The target was an integrase from Cupriavidus, possibly a single domain of it.

Target sequence: MSVEVQHELDAALGRIVRIFAKPNRPFRDRRSIAAGEPVAHAGEAAHSDPLQAARERGRLAAAHEWEQPENLSLKDAALYAGRSDRAINQDRQGGRLYALVLPGRERGFRYPSWQFHVDSERLAAVLAPFVAAGASSWVIHNFLHRPQESLEGRTPADWIADAVVPIDVVVRLVEARYRDEQGAA

Starting minibinder: SSDLPSEEEMAEILELLQFGYNIFRKYAGLSPELGERVREFERALERARRAFERFKEGGEEFQEAAERALKRAAQKMILTYIVLKRLS

Folding the sequences together gives this model.
């Protein structure tokens, strides 16, 4: 794909995002839309131990989920949300967003895109008990995408996105997960 | 409310989405994954057109539904573009 075609697509997306992000502001600067970075290749070693094979299958499944297009790099998340890289990082560090990292890695954050379609206070309320418990991003991610009978068979992510349903139902589900655990963590 | 795109802004979004689709379909054969994303985007774009027509015919009652359909199509456009950039 030529640089000229990329420029045209960046401009079109920037305009669409600007129209959707128009609150009551009188003017917005268009920001250049950064091209996505190349996919990082994760090398994995397979072990013959049956327990190691099960752990390796889990790592492969996590790597597959991490690389899905809806799990956005920092640059793509900034584009998608109409916010700066720094604002996205601050929200992640403050527990108002979660991001996936490959198992055993400390960086290479991918941001599940649905988080940018929901009320930030509703999302932060659900994330808070996970953050307080020191939960991994994968524990958070898997919970948010598991259907719950108490949510009428919907996932917590779908429930958070539906502004008319009460968020405290989801928050209580998360809190109940940690109610019997020691608060020392 | 003033939070929602106007009829004119929605029409502009549709034109920009169509422009994106016309580019992406030229590359749809680069991989099966890109082909699937292009088809998903095409379906979302068509749903957005129909929702916009309902808004134009039915007025304010359909404005939120049209906006949601346009947002979903824009999301599919972004995801398709991410896949295309990885292949380029």
């Amino acid at each position: 794909m030529s640089v000229e075609v990329q420029h045209e697509l960046d401009a079109a997306l920037g305009r669409i995002v600007r129209i959707f992000a128009k609150p009551n502001r009188p003017f917005r600067d268009r920001r250049s839309i950064a091209a996505g970075e190349p996919v990082a290749h994760a090398g994995e070693a397979a072990h013959s131990d049956p327990l190691q094979a099960a752990r390796e299958r889990g790592r492969l499944a996590a790597a597959h989920e991490w690389e899905q297009p809806e799990n956005l790099s920092l640059k793509d998340a900034a584009l998608y949300a109409g916010r700066s890289d720094r604002a996205i990082n601050q929200d992640r560090q403050g527990g108002r967003l979660y991001a996936l990292v490959l198992p055993g890695r400390e960086r290479g954050f991918r941001y599940p895109s649905w988080q940018f379609h929901v009320d930030s206070e509703r999302l932060a309320a659900v994330l808070a008990p996970f953050v307080a418990a020191g939960a991994s991003s994968w524990v958070i991610h898997n919970f948010l995408h598991r259907p719950q009978e108490s949510l009428e068979g919907r996932t917590p992510a779908d429930w958070i996105a539906d502004a008319v349903v009460p968020i405290d139902v989801v928050v209580r589900l998360v809190e109940a997960r940690y109610r019997d655990e020691q608060g020392a963590a | 409310s003033s939070d929602l795109p106007s009829e004119e802004e929605m029409a502009e979004i549709l034109e920009l989405l169509q422009f994106g689709y016309n580019i992406f379909r030229k590359y749809a054969g680069l991989s099966p994954e890109l082909g699937e994303r292009v088809r998903e985007f095409e379906r979302a774009l068509e749903r957005a057109r129909r929702a916009f027509e309902r808004f134009k015919e039915g007025g304010e009652e359909f404005q939120e539904a049209a906006e949601r359909a346009l947002k979903r199509a824009a999301q599919k456009m972004i995801l398709t573009y991410i896949v295309l950039k990885r292949l380029s």

All structures and changes in binding described here were predicted by computation, not measured.

Round 1 tested K71R/I78V/R86M in the binder. K71 had rested on target F20 and I78 on target L13 and Y80, while R86 had touched target P69 and hydrogen-bonded to the target's E67 backbone. Predicted binding was about unchanged, and the starting design remained the baseline. R71 and V78 kept their partners, with V78 adding target L79, and M86 lost the hydrogen bond. A like-charge pairing with target R110 disappeared as one with target R25 appeared, so gains and losses may have cancelled.

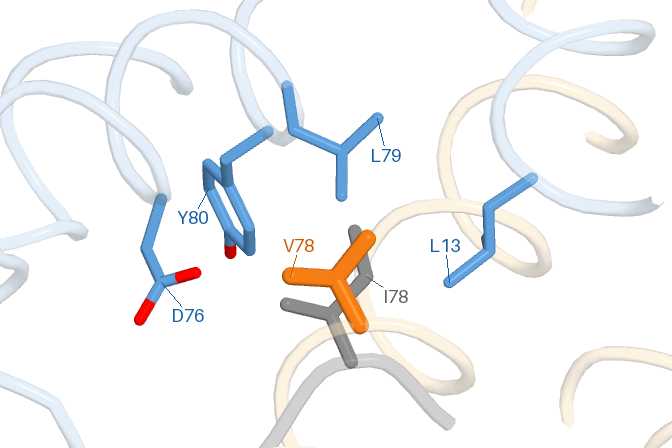
I78V beside target L13, D76, L79 and Y80, with the old side chain gray, the new one orange and target residues blue. Throughout, dashed lines are the polar contacts of just the one model drawn; only those that persist from model to model count as bonds in the text.

Round 2 made L70A/R86Q. L70 had only grazed target F20, and R86, on target E67 and P69, had sat near the positive target R110. The design was superior by the score and became the baseline. A70 settled against target F20, while Q86 made only light contact. A closer fit of the small alanine or relief of charge repulsion could have contributed.

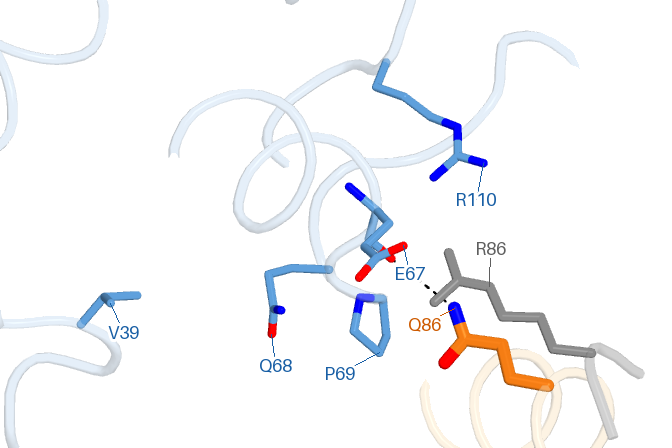
R86Q with target V39, E67, Q68, P69 and R110.

Round 3 tried Q75E/I78V in helix 3. Both residues had leaned on target Y80, and I78 also on target L13 and L79. The pair was predicted to impair binding and was dropped. E75 added contact with target H117, but V78 lost target L79, and binder R37 lost its salt bridge to target E70. Since I78V had appeared in a neutral round, the new charge was the likelier cause.

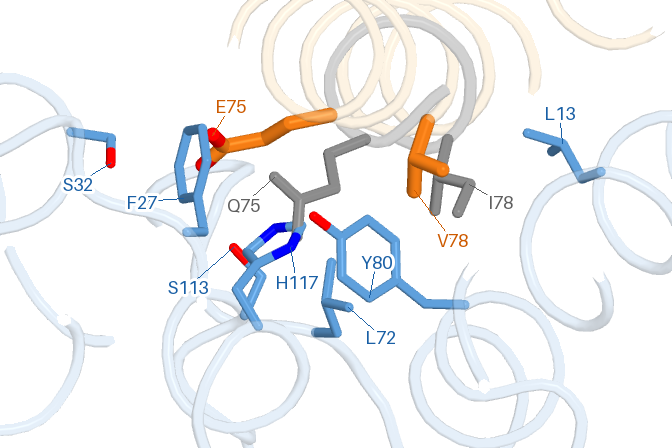
I78V/Q75E with target L13, F27, S32, L72, Y80, S113 and H117.

In round 4 the mutations were I13V/Q75E/K85R. I13 had contacted target I19 and F20, Q75 target Y80, and K85, faintly, target M1 and D76. By the score, this was inferior to the baseline. V13 kept its partners, but E75 lay near target E70 and R85 near target K75. These like-charge pairings may have hurt.

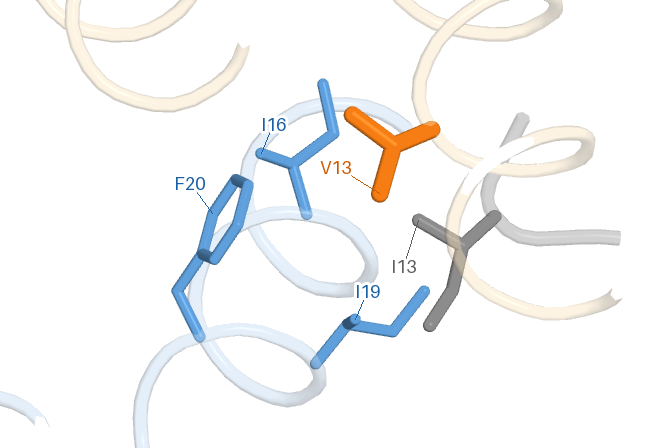
I13V with target I16, I19 and F20.

Round 5 introduced A70L/R72A. A70 had sat against target F20, whereas R72 had no consistent partner. Predicted binding was impaired, and neither mutation was kept. L70 still met target F20 and A72 made no lasting contact, so the contacts offered little explanation. Together with round 2, the result was consistent with a preference for alanine at 70.

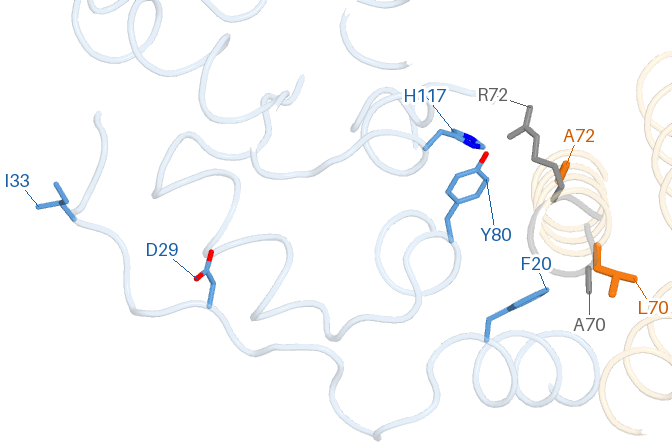
A70L/R72A with target F20, D29, I33, Y80 and H117.

Round 6 changed two neighbors with I78G/L79F. I78 had nestled among target L13, L79 and Y80, and binder L79 had touched target Y80. The variant was inferior by the score. The binder shifted, with F79 reaching target D76, L79 and Y80 and G78 hardly engaging. Glycine removes a hydrophobic side chain and tends to destabilize helices, which the larger ring probably could not offset.

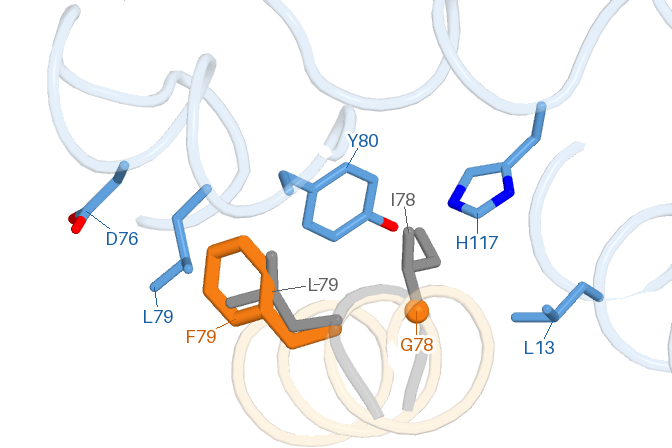
L79F/I78G with target L13, D76, L79, Y80 and H117, the old binder overlaid on the new pose.

Round 7 applied I13L/F24A to helix 1, where I13 had met target I19 and F20, and F24 had covered target L9. The prediction was a large impairment of binding. L13 kept its partners and added target I16, but A24 no longer reached the target. Uncovering the hydrophobic target L9 was the more plausible cause.

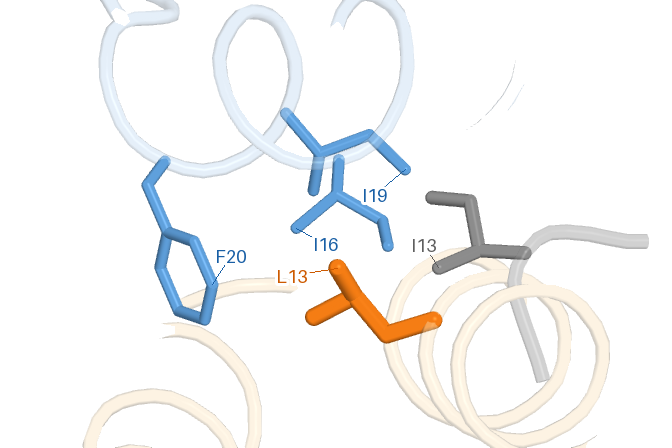
I13L with target I16, I19 and F20.

Round 8 combined F19E/K85H. F19 had lain across target E8 and A12, and K85 had brushed target M1 and D76. This design was far inferior by the score. E19 made no steady contact, H85 only skimmed target Q6, and binder I23 lost target V5. Replacing an aromatic ring with an acid near target E8 probably cost packing and discouraged close approach.

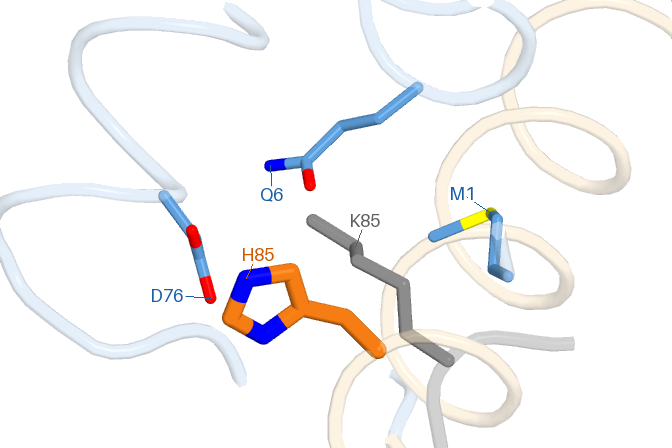
K85H with target M1, Q6 and D76.

Round 9 placed I82V/K85R/S88T near the C-terminus. I82 had touched target P69 and D76, K85 had weakly met target M1 and D76, and S88 had grazed target M1. The set was predicted to improve binding and became the baseline. V82 kept only target P69, R85 formed a salt bridge with target D76, and T88 packed against target M1. K85R had made no such bridge in round 4, so any benefit probably depended on its surroundings, perhaps the room left by valine.

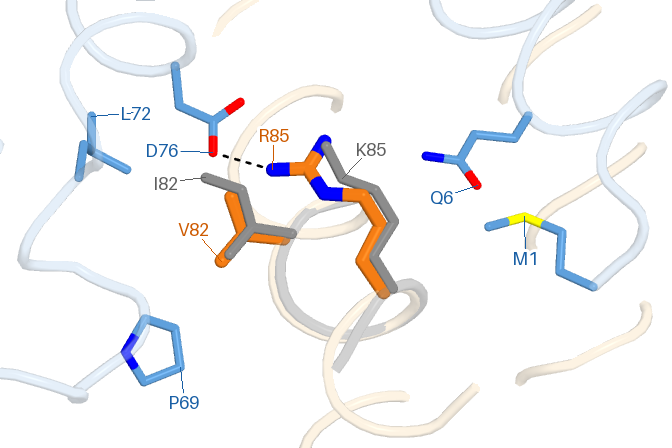
I82V/K85R with target M1, Q6, P69, L72 and D76.

Round 10 tested P5L/Y21L/Q75E. P5, in the N-terminal loop, had rested on target I19 and F20, and Y21 had no regular partner. In this baseline Q75 had both packed on target Y80 and hydrogen-bonded to its backbone. Binding was predicted to be greatly impaired. L5 added target K22 and L21 stayed clear, but E75 lost the hydrogen bond, and binder E67 and A70 left target F20. Losing proline's rigidity or glutamine's amide may have unsettled the fit.

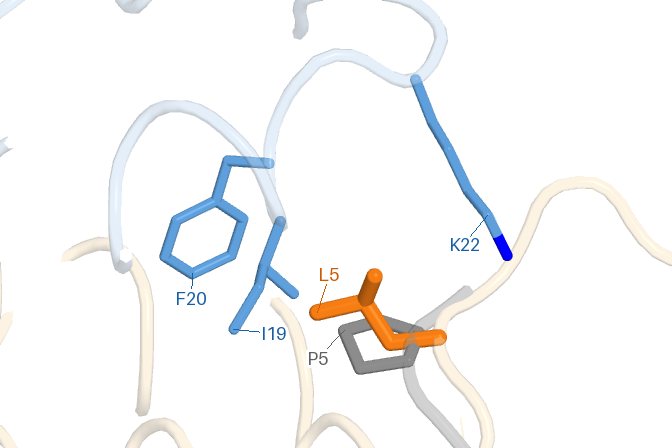
P5L with target I19, F20 and K22.

For round 11 the mutations were E67W/K71M/L79I. Binder E67 and K71 had flanked target F20, and binder L79 had met target Y80. The result was inferior by the score. W67 and M71 both added target F27 and I79 kept its partner, while binder A70 lost target F20. The extra contacts brought no net gain, for reasons that were unclear.

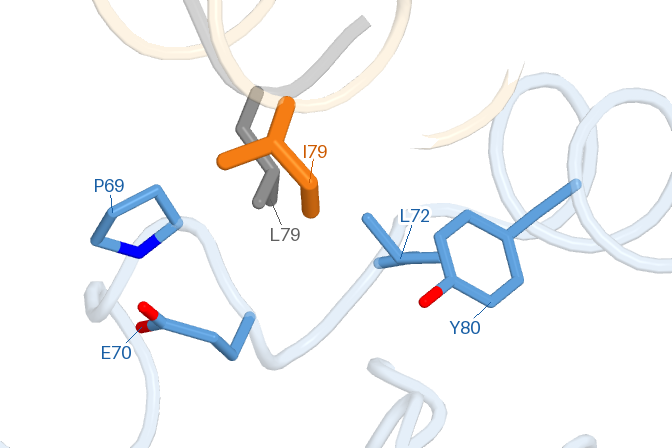
L79I with target P69, E70, L72 and Y80.

Round 12 paired L17Q/Q75E. L17 had packed against target I16, and Q75 against target Y80, with its bond to the backbone. The mutations were predicted to impair binding. Q17 scarcely reached target I16, E75 lost the backbone bond, and binder R72 lost a hydrogen bond it had made to target H117 in this baseline. A polar amide probably suited target I16 poorly, and glutamate lacks glutamine's side-chain hydrogen-bond donor.

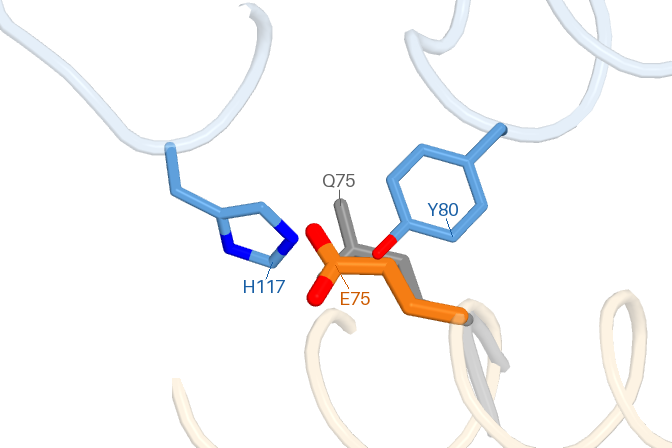
Q75E with target Y80 and H117.

Round 13 used P5L/Q75E, again replacing the proline on target I19 and F20 and the glutamine on target Y80. By the score, it was far inferior. E75 gained a salt bridge to target R28 and a hydrogen bond to target H117, and L5 reached target R25. However, the bond to the target's Y80 backbone was lost, and binder E67 and A70 again left target F20. Y21L was thus not needed for a large drop, and comparison with round 12 suggested that P5L added to the harm.

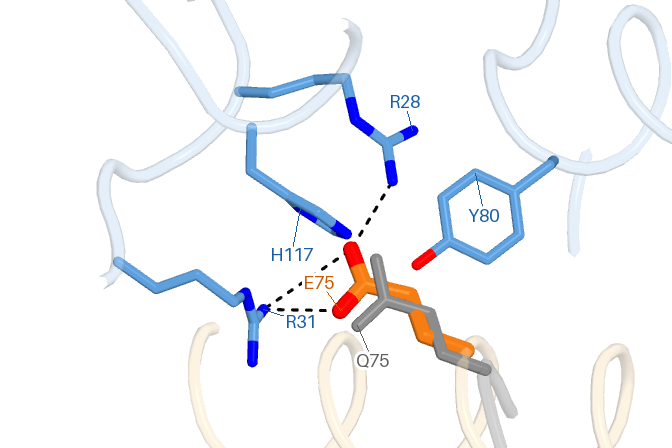
Q75E with target R28, R31, Y80 and H117.

Round 14 made E12Q/Q86M. E12 had touched target R15 and I19 and formed a salt bridge with that arginine, while Q86 had by now hydrogen-bonded to the target's E67 backbone. A large impairment of binding was predicted. Q12 retained only target I19, and M86 traded its hydrogen bond for contact with target P69. Methionine at 86 had been part of a neutral round, which pointed toward the lost salt bridge without isolating it.

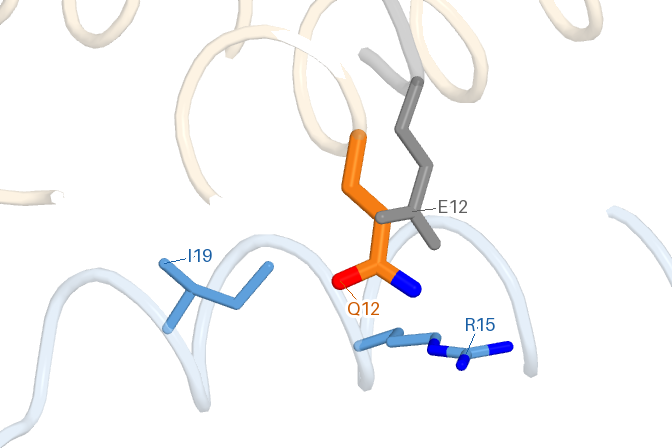
E12Q with target R15 and I19.

Round 15 tried E9L/V83I/L84I. E9 had touched target I19 and paired with target K22, while V83 had rested on target P69 and L84 on target M1. The design proved far inferior by the score. The new side chains kept that packing, but the salt bridge vanished and binder Y81 packed less against target D10. The missing charge pair was the likeliest reason.

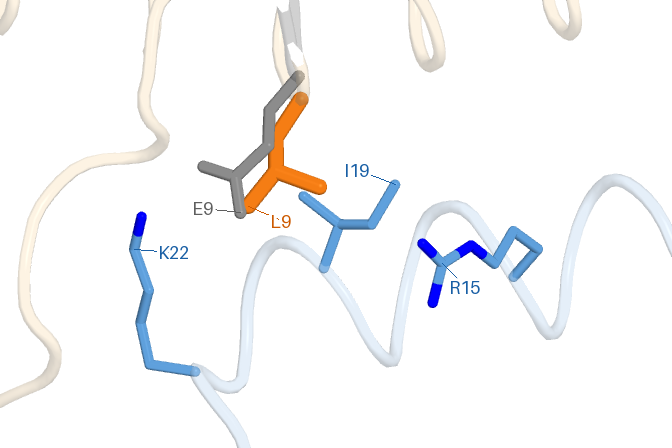
E9L with target R15, I19 and K22.

Round 16 introduced M77L/L79I/L84F, at residues that had contacted target L13, Y80 and M1, respectively. These were predicted to impair binding greatly. L77 and F84 kept their partners, but I79 moved from target Y80 to target D76, binder I78 lost target L13, and binder A70 lost target F20. The altered shapes may have seated helix 3 less well, despite staying hydrophobic.

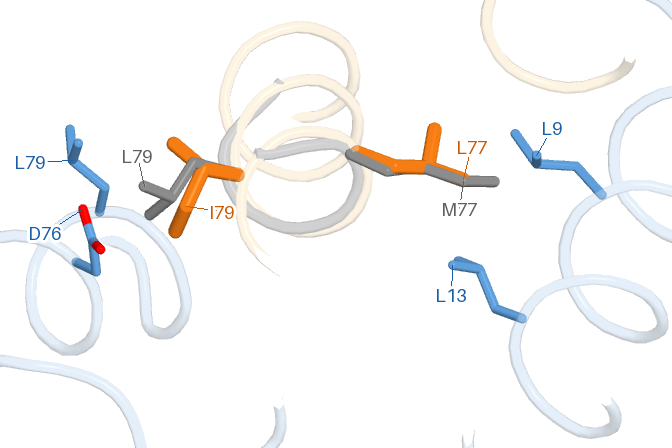
L79I/M77L with target L9, L13, D76 and L79, the old binder overlaid on the new pose.

The best design was the round 9 baseline, carrying L70A/I82V/K85R/R86Q/S88T. It was far superior to the start by the score, with a confidently predicted interface.

Final minibinder: SSDLPSEEEMAEILELLQFGYNIFRKYAGLSPELGERVREFERALERARRAFERFKEGGEEFQEAAERAAKRAAQKMILTYVVLRQLT

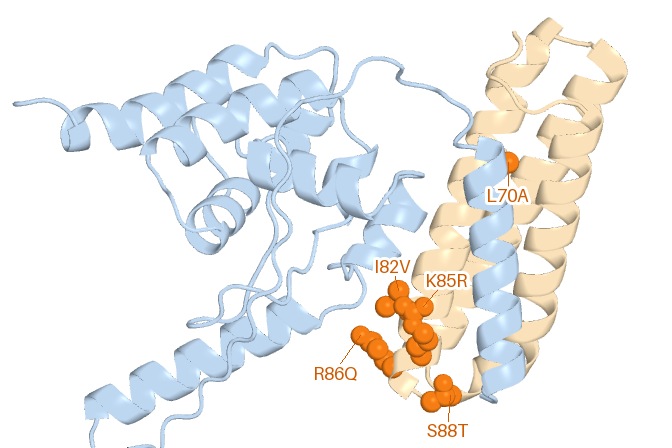
The final complex, with the target pale blue, the binder pale orange and side chains that differ from the start as orange spheres.

Because mutations came in groups, preferences at single positions remained inferences. The predictions favored hydrophobic cover for the target's N-terminal helix, from binder P5, I13, L17, F19, F24 and M77, alongside the untested L16, I23 and Y81. They also favored acids at binder 9 and 12, facing target K22 and R15. On helix 3, they favored a small residue at 70 against target F20, aliphatic side chains at 78 and 79 and glutamine at 75 against target Y80, and neutral glutamine at 86. Arginine at 85 facing target D76 was favored in company with V82 and T88. The changes to avoid were those in designs predicted to bind more weakly: stripping or polarizing the hydrophobic contacts, neutralizing either acid, replacing P5, adding bulk around target F20, and placing glutamate at 75.